# Shaping a nanobody against an ASCH domain-containing protein

A binder at this site must reconcile two kinds of chemistry. The target, an ASCH domain-containing protein from an unclassified Amycolatopsis, presents a nonpolar patch, an acid-rich loop and arginines. Covering nonpolar surface is generally favorable, but stripping water from charged groups is costly unless they find suitable partners. All structures and binding outcomes described here are computed predictions, not measurements.

Target sequence: MAALLLADQPVLALTVRPPWSQFLAAGIKRVENRTWEPPRGWRGRLVIHAGVRLDYRGFWFGARLGYRVDEDEVARGEYLAVADLADVHRPGPDCVADCAGWGEADCFHWVLSGTRRITSVEGRGRQKLFVPPPDVRELALAA

Starting nanobody (VHH) sequence: QVQLQESGGGLVQPGGSLRLSCAASGTTNILDSMGWYRQAPGKERELVASIRYNGRAKYAESVEGRFTISRDNVKNTLYLQMNSLKPEDTAMYYCRDQLTNSWGQGTQVTVSS

Modelled complex:
């Protein structure tokens, strides 16, 4: 791994706390918020991984929008979907319509498109961007 | 929007079997947890079974061992195999998508001696 730069990978994964991971996988959330940007301006296929720790703000947020996610039925520790990471920007003139509903003021906005479900694979995630397991990588490339 | 359509209901004798289907159409990318609910006359609508995209299922105690929920993620179709049917299973059966809280129109199951 040290000999391979993350920026040279066609597929990377990101762990997201449920239910935000579910909203991304469903394609209703198309902006992910991070205080950091991909190394060396990486763009490519981004696999969405559902972490094990819930963010209860997301359930409240989703309910305000008319979405329901039961805590005991949300995916945890699971690779869910792949999207295309096309753009990363700070809030400002580069914002797109989805940034108004999903973007946070003090974050980079990671703009996703073309979200599609993959066969679910249980597994642990990692912090920041990482190379997904080989079977997940194959699913993401085929998507 | 997700559109859900149930089929497969009917009249059956106690001990018989039925297989319900729910076809999902429209924006299908959003389908994850889906379920079958039922409502008997004079009763509240209750969960019968639910299934996640990964195939993990849950059942109401009253149907466990007799009913099997399954899904075909390619066809976006949800199924309920109902075996050993009892008169108390008589109800309108509804398909539901959890995330959007979308419901089908229902299909009647009547178990009568």
């Amino acid at each position: 791994m040290a000999a391979l730069l993350l920026a040279d990978q066609p597929v990377l994964a990101l762990t997201v706390r449920p239910p935000w991971s579910q909203f991304l996988a469903a394609g209703i959330k198309r902006v992910e918020n991070r205080t950091w940007e991909p190394p060396r301006g990486w763009r490519g296929r981004l696999v969405i991984h559902a972490g094990v720790r819930l963010d209860y703000r997301g359930f409240w947020f989703g309910a305000r929008l008319g979405y329901r996610v039961d805590e005991d039925e949300v995916a945890r520790g699971e690779y869910l979907a792949v999207a295309d990471l096309a753009d990363v920007h700070r809030p400002g003139p580069d914002c797109v319509a989805d940034c108004a509903g999903w973007g946070e003021a003090d974050c980079f906005h990671w703009v996703l498109s073309g979200t599609r479900r993959i066969t679910s694979v249980e597994g642990r995630g990692r912090q920041k961007l990482f190379v997904p397991p080989p079977d997940v990588r194959e699913l993401a490339l085929a998507a | 929007q997700v559109q859900l359509q149930e089929s497969g209901g009917g009249l059956v004798q106690p001990g018989g079997s039925l297989r319900l289907s729910c076809a999902a159409s429209g924006t299908t990318n959003i389908l994850d947890s889906m379920g079958w609910y039922r409502q008997a006359p004079g009763k509240e609508r209750e969960l019968v079974a639910s299934i996640r995209y990964n195939g993990r299922a849950k059942y109401a105690e009253s149907v466990e061992g007799r009913f099997t929920i399954s899904r075909d993620n390619v066809k976006n179709t949800l199924y309920l195999q109902m075996n050993s049917l009892k008169p108390e299973d008589t109800a309108m059966y509804y398909c539901r998508d959890q995330l959007t809280n979308s419901w089908g129109q229902g299909t009647q199951v009547t178990v009568s001696s």

Numbering is sequential along each chain and follows no antibody scheme. Each round mutates the template, meaning the best design so far, and is compared with it.

## 1. D32Q/K58R/L99F

Binder Asp32, in CDR1, hydrogen-bonds to target Gln22 and forms a salt bridge with Arg117. Binder Lys58, in CDR2, pairs with target Asp72 and Glu73. In CDR3, Leu99 rests against target Phe23 and Tyr67 and shares a backbone hydrogen bond with Arg68.

With D32Q/K58R/L99F, the modelled interface deteriorates sharply. Phe99 reaches more nonpolar residues, but Gln32 offers target Arg117 only a hydrogen bond, and Arg58 pairs only with target Glu73. Lost charge pairing may outweigh the added packing, although the mutations are not separated.

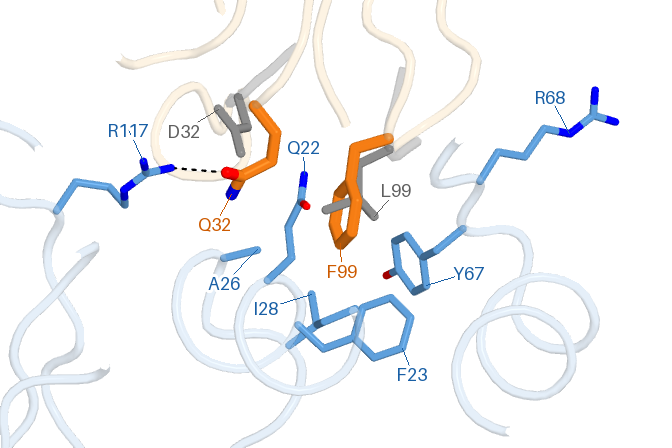
L99F and D32Q near target Gln22, Phe23, Tyr67 and Arg117, with old side chains gray, new ones orange and target residues blue. These views use one predicted model apiece and draw its polar contacts as dashes; the text goes by what most predictions agree on, which may be fewer bonds.

## 2. S50L/R52K/L99Q

In CDR2, Ser50 hydrogen-bonds to target Glu73 and Arg52 lies against it. When both are mutated along with Leu99, the modelled interaction gets much weaker, and no reliable binding arrangement emerges. Removing a hydroxyl from beside an acid and placing an amide on the nonpolar patch could both contribute.

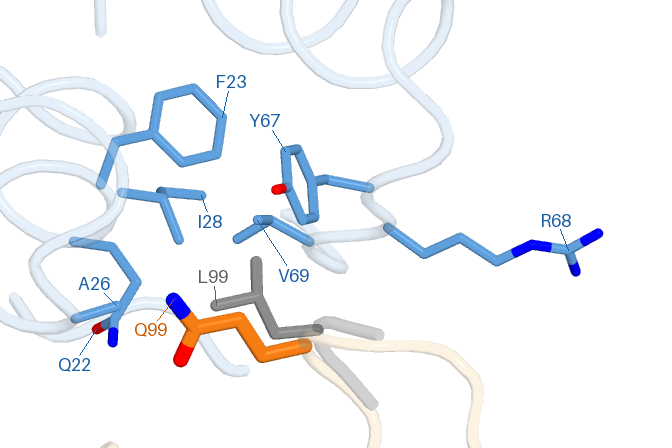
L99Q, overlaid on the template's pose, near target Phe23, Ile28 and Tyr67.

## 3. D32Y

A neutral aromatic ring replaces binder Asp32, the partner of target Gln22 and Arg117. The modelled interface deteriorates markedly. Tyr32 contacts target Gln22, Ala75 and Arg117 and hydrogen-bonds to Glu78, but the salt bridge is gone, and binder Gln98 loses hydrogen bonds to target Asp70 and Glu73. Broader contact apparently cannot replace these polar links.

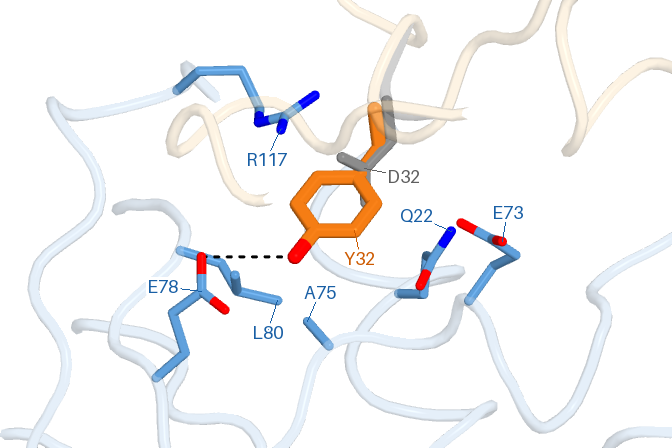
D32Y among target Gln22, Ala75, Glu78 and Arg117.

## 4. N54Q/K58S/R96M

Binder Asn54, in CDR2, hydrogen-bonds to target Glu78, while Lys58 pairs with the acidic loop and Arg96, in CDR3, sits near the like charge of target Arg68. Mutating all three makes the modelled interaction far weaker. The binder shifts, Gln54 only grazes the acidic loop, and neither Ser58 nor Met96 holds a contact. Any relief from repulsion seems small beside the lost pairings.

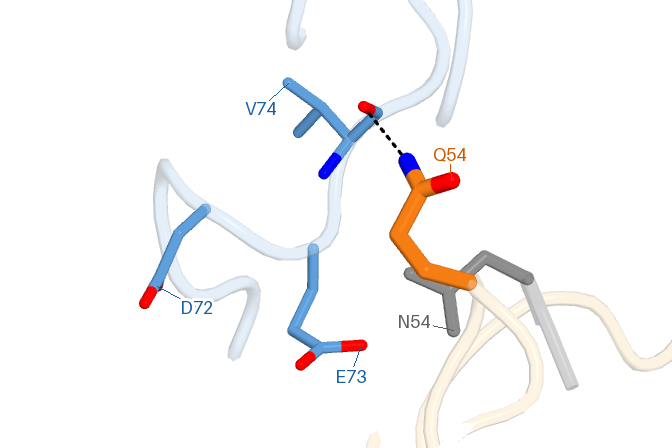
N54Q near target Asp72, Glu73 and Val74, with the template overlaid on the new pose.

## 5. L99W

Tryptophan replaces binder Leu99 beside target Phe23 and Tyr67, and the modelled interface deteriorates severely. Trp99 keeps those contacts and adds target Gln22 and Val69. However, binder Asp32 stops packing against target Gln22, and binder Lys58 loses its salt bridge to target Asp72. Accommodating the large ring probably disturbs the fit elsewhere.

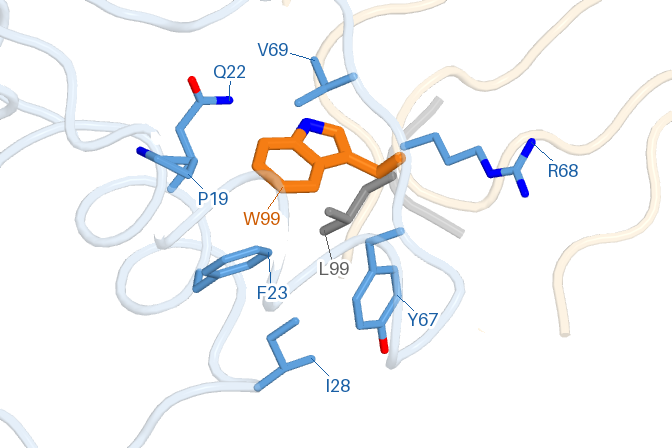
L99W among target Gln22, Phe23, Tyr67 and Val69.

## 6. S33A

This CDR1 mutation removes the hydroxyl of Ser33, which hydrogen-bonds to target Glu73. The modelled interaction is essentially unchanged, and the template keeps serine. Ala33 scarcely reaches the glutamate, and binder Gln98 also loses its bond to it, suggesting that these hydrogen bonds bring little net benefit.

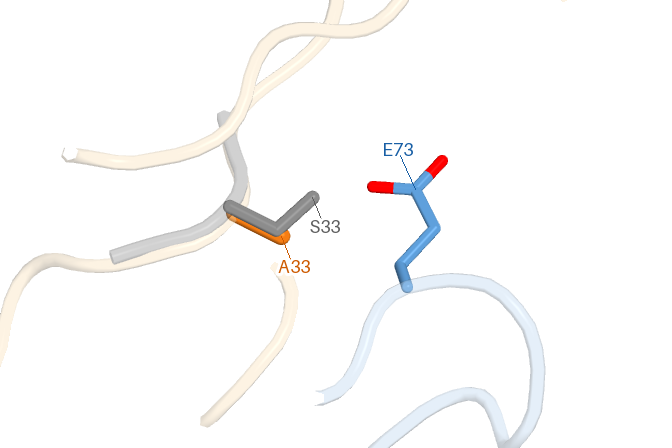
S33A beside target Glu73.

## 7. R96K/L99R

Binder Arg96, near target Arg68, becomes lysine, while Leu99, on the nonpolar patch, becomes arginine. The result is a much weaker modelled interaction, with no dependable placement of the binder. A plausible cause is the added positive charge on nonpolar surface close to a target arginine.

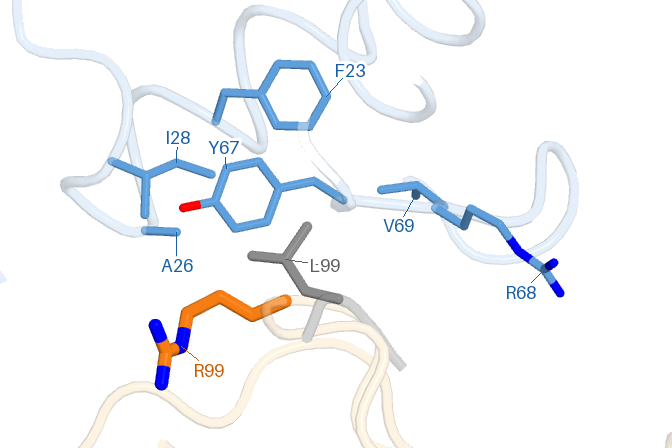
L99R near target Phe23, Tyr67 and Arg68.

## 8. Y53V

Tyr53, in CDR2, lies against target Arg117. On its replacement by valine, the modelled interface deteriorates greatly. Val53 only brushes target Arg117 and Ser120, and CDR1 contacts rearrange. A short, branched side chain probably cannot supply the broad face that an aromatic ring offers arginine.

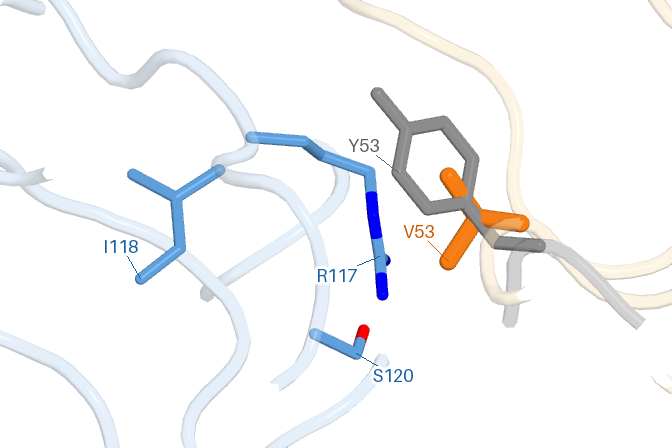
Y53V beside target Arg117, Ile118 and Ser120.

## 9. S50N/Y53V

The same valine mutation now accompanies asparagine in place of binder Ser50, a partner of target Glu73. The modelled interaction gets far weaker. Asn50 preserves the hydrogen bond and Val53 does contact target Arg117, but binder Asn54 loses its bond to target Glu78. Given round 8, the missing ring could be sufficient explanation.

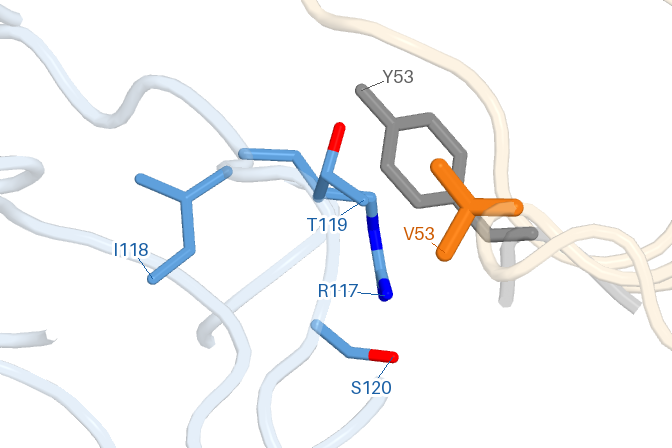
Y53V with target Arg117, Ile118, Thr119 and Ser120.

## 10. S50E/R96Y/T100S

Binder Ser50 bonds to target Glu73, binder Arg96 neighbors target Arg68, and Thr100, in CDR3, skims target Gly66. With all three mutated, the modelled interface deteriorates steeply. Tyr96 gains a hydrogen bond to target Arg68, but Glu50 has no stable partner, and binder Tyr53 leaves target Arg117. Repulsion between the new glutamate and the acidic loop may drive the rearrangement.

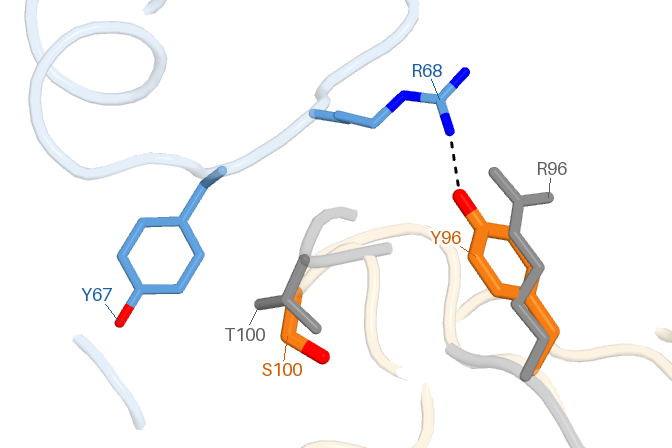
R96Y and T100S near target Tyr67 and Arg68, with the template overlaid on the new pose.

## 11. N29G/D32N/N54S

Asn29, in CDR1, lightly contacts the target around Ala26 and Arg117, while binder Asp32 and Asn54 engage target Arg117 and Glu78, respectively. Under this triple mutation the modelled interaction becomes much weaker, and the binder's position is uncertain. Neutralizing Asp32 is a likely contributor, consistent with rounds 1 and 3.

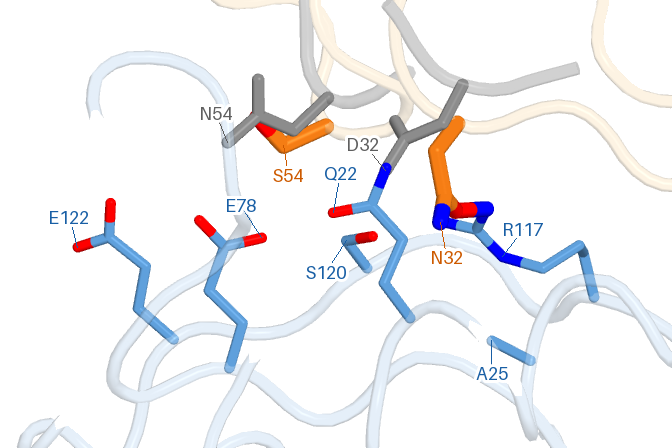
D32N and N54S near target Gln22, Glu78 and Arg117.

## 12. N54R

Arginine replaces binder Asn54, which touches and hydrogen-bonds to target Glu78. The modelled interface deteriorates drastically, leaving no trustworthy contacts to explain the result. With rounds 4 and 11, this hints that asparagine's size and geometry matter more here than a complementary charge.

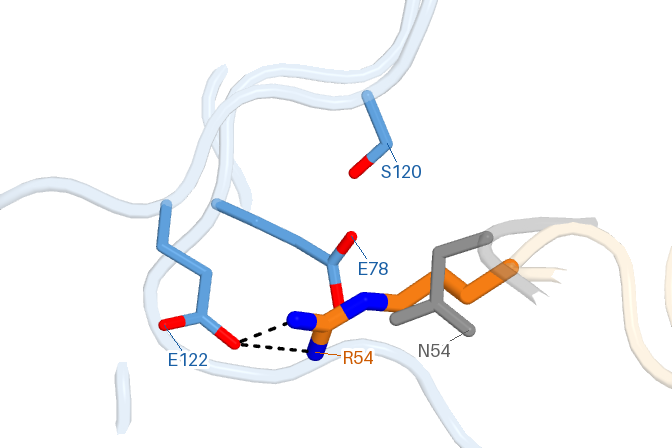
N54R near target Glu78, Ser120 and Glu122.

## 13. I30T/M34L/N101Q

In CDR1, Ile30 contacts target Ala26 and Met34 has no lasting target contact. In CDR3, Asn101 lies against target Arg68. With these three mutations the modelled interface improves, and the variant becomes the template.

Thr30 retains its contact and Leu34 still has none. Gln101 stays against target Arg68 and adds a hydrogen bond to the backbone of Gly66. Its longer reach may explain the gain, but no mutation is tested alone.

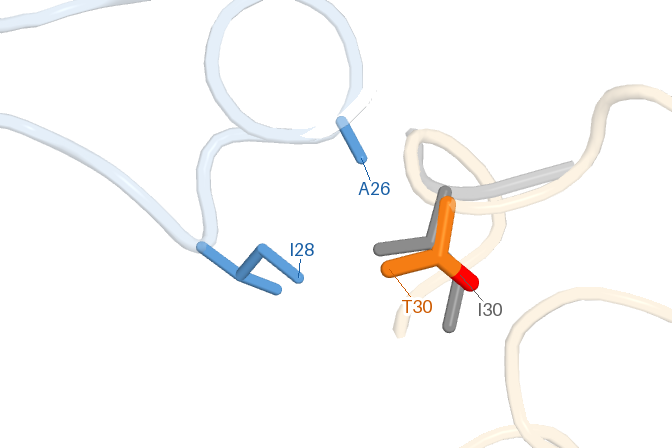
I30T beside target Ala26 and Ile28.

## 14. R52M

In the current template, binder Arg52 contacts target Glu73 and Ala75 and forms a salt bridge with Glu78. With methionine there, the modelled interaction gets stronger, and R52M is carried forward. Met52 lies along target Glu73, Val74 and Ala75, while binder Leu99 now reaches target Ile28. Despite its acids, this loop offers nonpolar surface, and covering it seems worth more than the salt bridge.

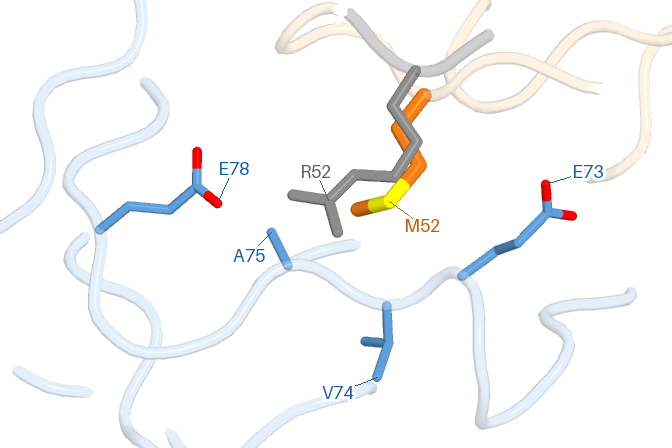
R52M alongside target Glu73, Val74, Ala75 and Glu78.

## 15. Y53M/K58E

Binder Tyr53 rests on target Arg117, and binder Lys58 pairs with target Asp72 while touching Glu73. Exchanging them for methionine and glutamate leaves the modelled interaction far weaker, without a credible bound geometry. Both losing the ring and pointing a negative charge toward the acidic loop are plausible causes.

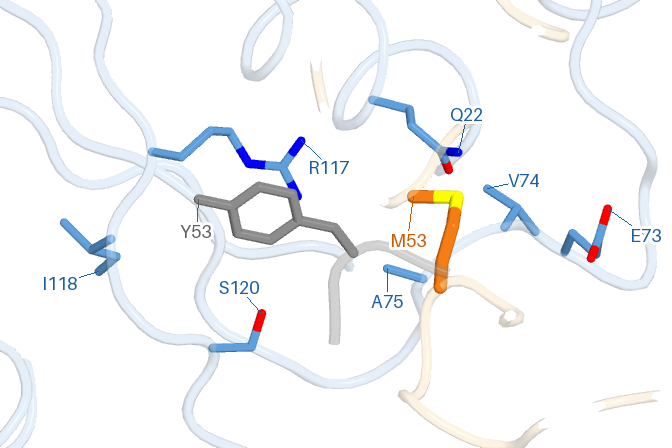
Y53M, overlaid on the template's pose, near target Ala75, Arg117 and Ile118.

## 16. L99Y

Tyrosine replaces binder Leu99, which now sits against target Phe23, Ile28 and Tyr67. The modelled interface deteriorates sharply. Tyr99 keeps the backbone bond to target Arg68 and hydrogen-bonds to Gln22 and the Glu73 backbone, but no longer packs against any of leucine's nonpolar partners. The new bonds apparently do not repay that loss.

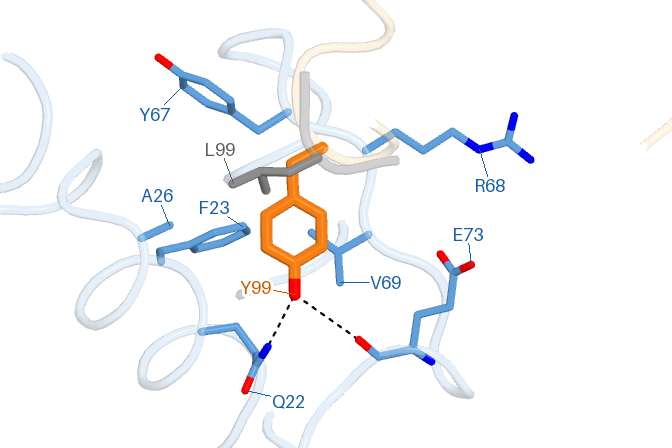
L99Y among target Gln22, Phe23, Tyr67, Val69 and Glu73.

## 17. S33V/Y53W

Binder Ser33 now barely reaches target Glu73, and binder Tyr53 contacts target Arg117. Valine and tryptophan at these positions make the modelled interaction stronger, and both enter the template. Val33 packs against target Glu73, Trp53 spans target Arg117 and Ile118, and the backbone of binder Leu31 gains a hydrogen bond to that arginine. Fuller packing probably helps, although each mutation's share is unresolved.

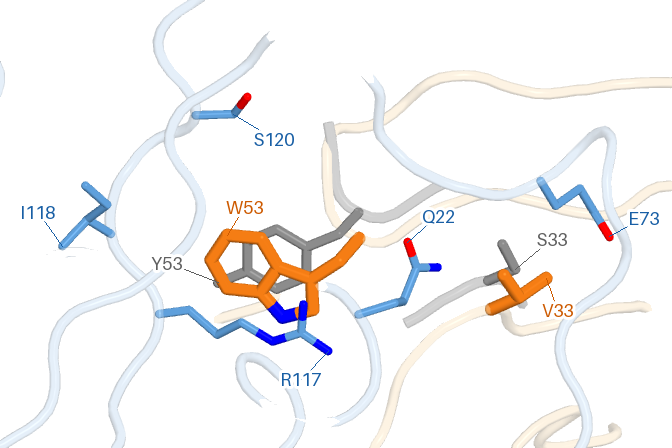
S33V and Y53W near target Glu73, Arg117 and Ile118.

## 18. V33Q/W53Y

Binder Val33, against target Glu73, becomes glutamine, and binder Trp53, against target Arg117 and Ile118, reverts to tyrosine. The modelled interaction gets weaker, so the template stands. Gln33 hydrogen-bonds to the target backbone at Asp70 and Glu73, but Tyr53 misses target Ile118, and the backbone bond from binder Leu31 disappears. The added polar contacts seem not to offset these losses.

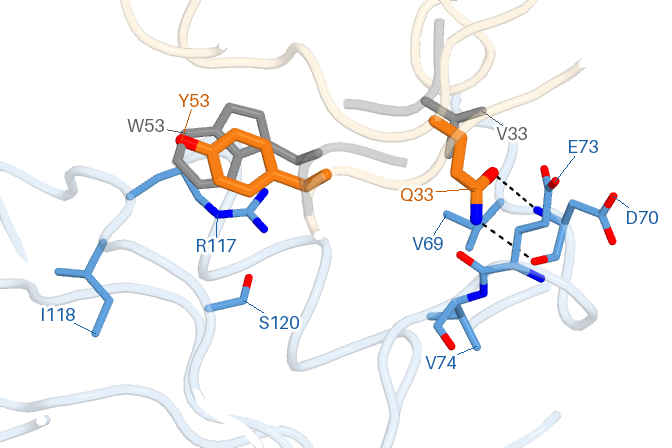
V33Q and W53Y near target Asp70, Glu73, Arg117 and Ile118.

## The resulting design and the target's preferences

The best design is the round 17 variant, carrying I30T/S33V/M34L/R52M/Y53W/N101Q. Its modelled interaction is far stronger than that of the starting nanobody, and its interface is predicted with confidence.

Final sequence: QVQLQESGGGLVQPGGSLRLSCAASGTTNTLDVLGWYRQAPGKERELVASIMWNGRAKYAESVEGRFTISRDNVKNTLYLQMNSLKPEDTAMYYCRDQLTQSWGQGTQVTVSS

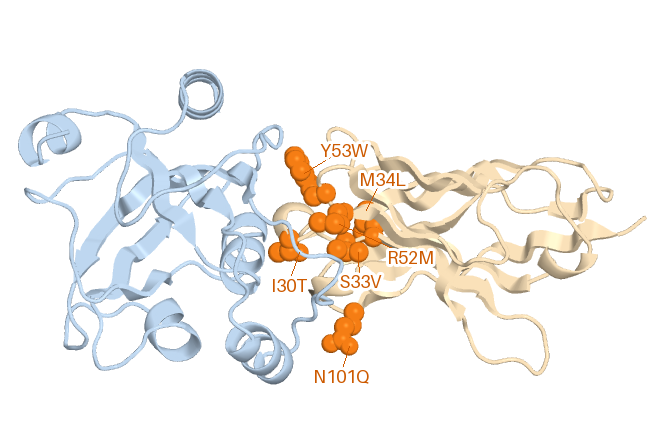
The whole final complex, with the target pale blue, the binder pale orange and side chains that differ from the start as orange spheres.

The predictions favor a binder that keeps its matched polar partners: Asp32 for target Gln22 and Arg117, Lys58 for target Asp72 and Glu73, Ser50 for target Glu73, and Asn54 for target Glu78, which also pairs with binder Arg56. In CDR3, Gln98 and Gln101 supply hydrogen bonds to target Asp70 and the Gly66 backbone.

Around these, the predictions favor nonpolar side chains of the right shape. Binder position 99 suits leucine on target Phe23, Ile28 and Tyr67, and position 52 suits methionine along target Glu73 to Ala75. Position 53 calls for an aromatic ring against target Arg117, with tryptophan, accompanied by binder Val33, faring best.

The models disfavor variants that remove the charge at binder position 32, lose the ring at 53, lengthen the side chain at 54, or put an aromatic, polar or charged residue at 99. Acids at 50 or 58 also appear unfavorable, though they are tested only in combinations. Extra contacts alone are a poor guide, since the predictions favor them mainly when the central charge pairs and the leucine's fit survive.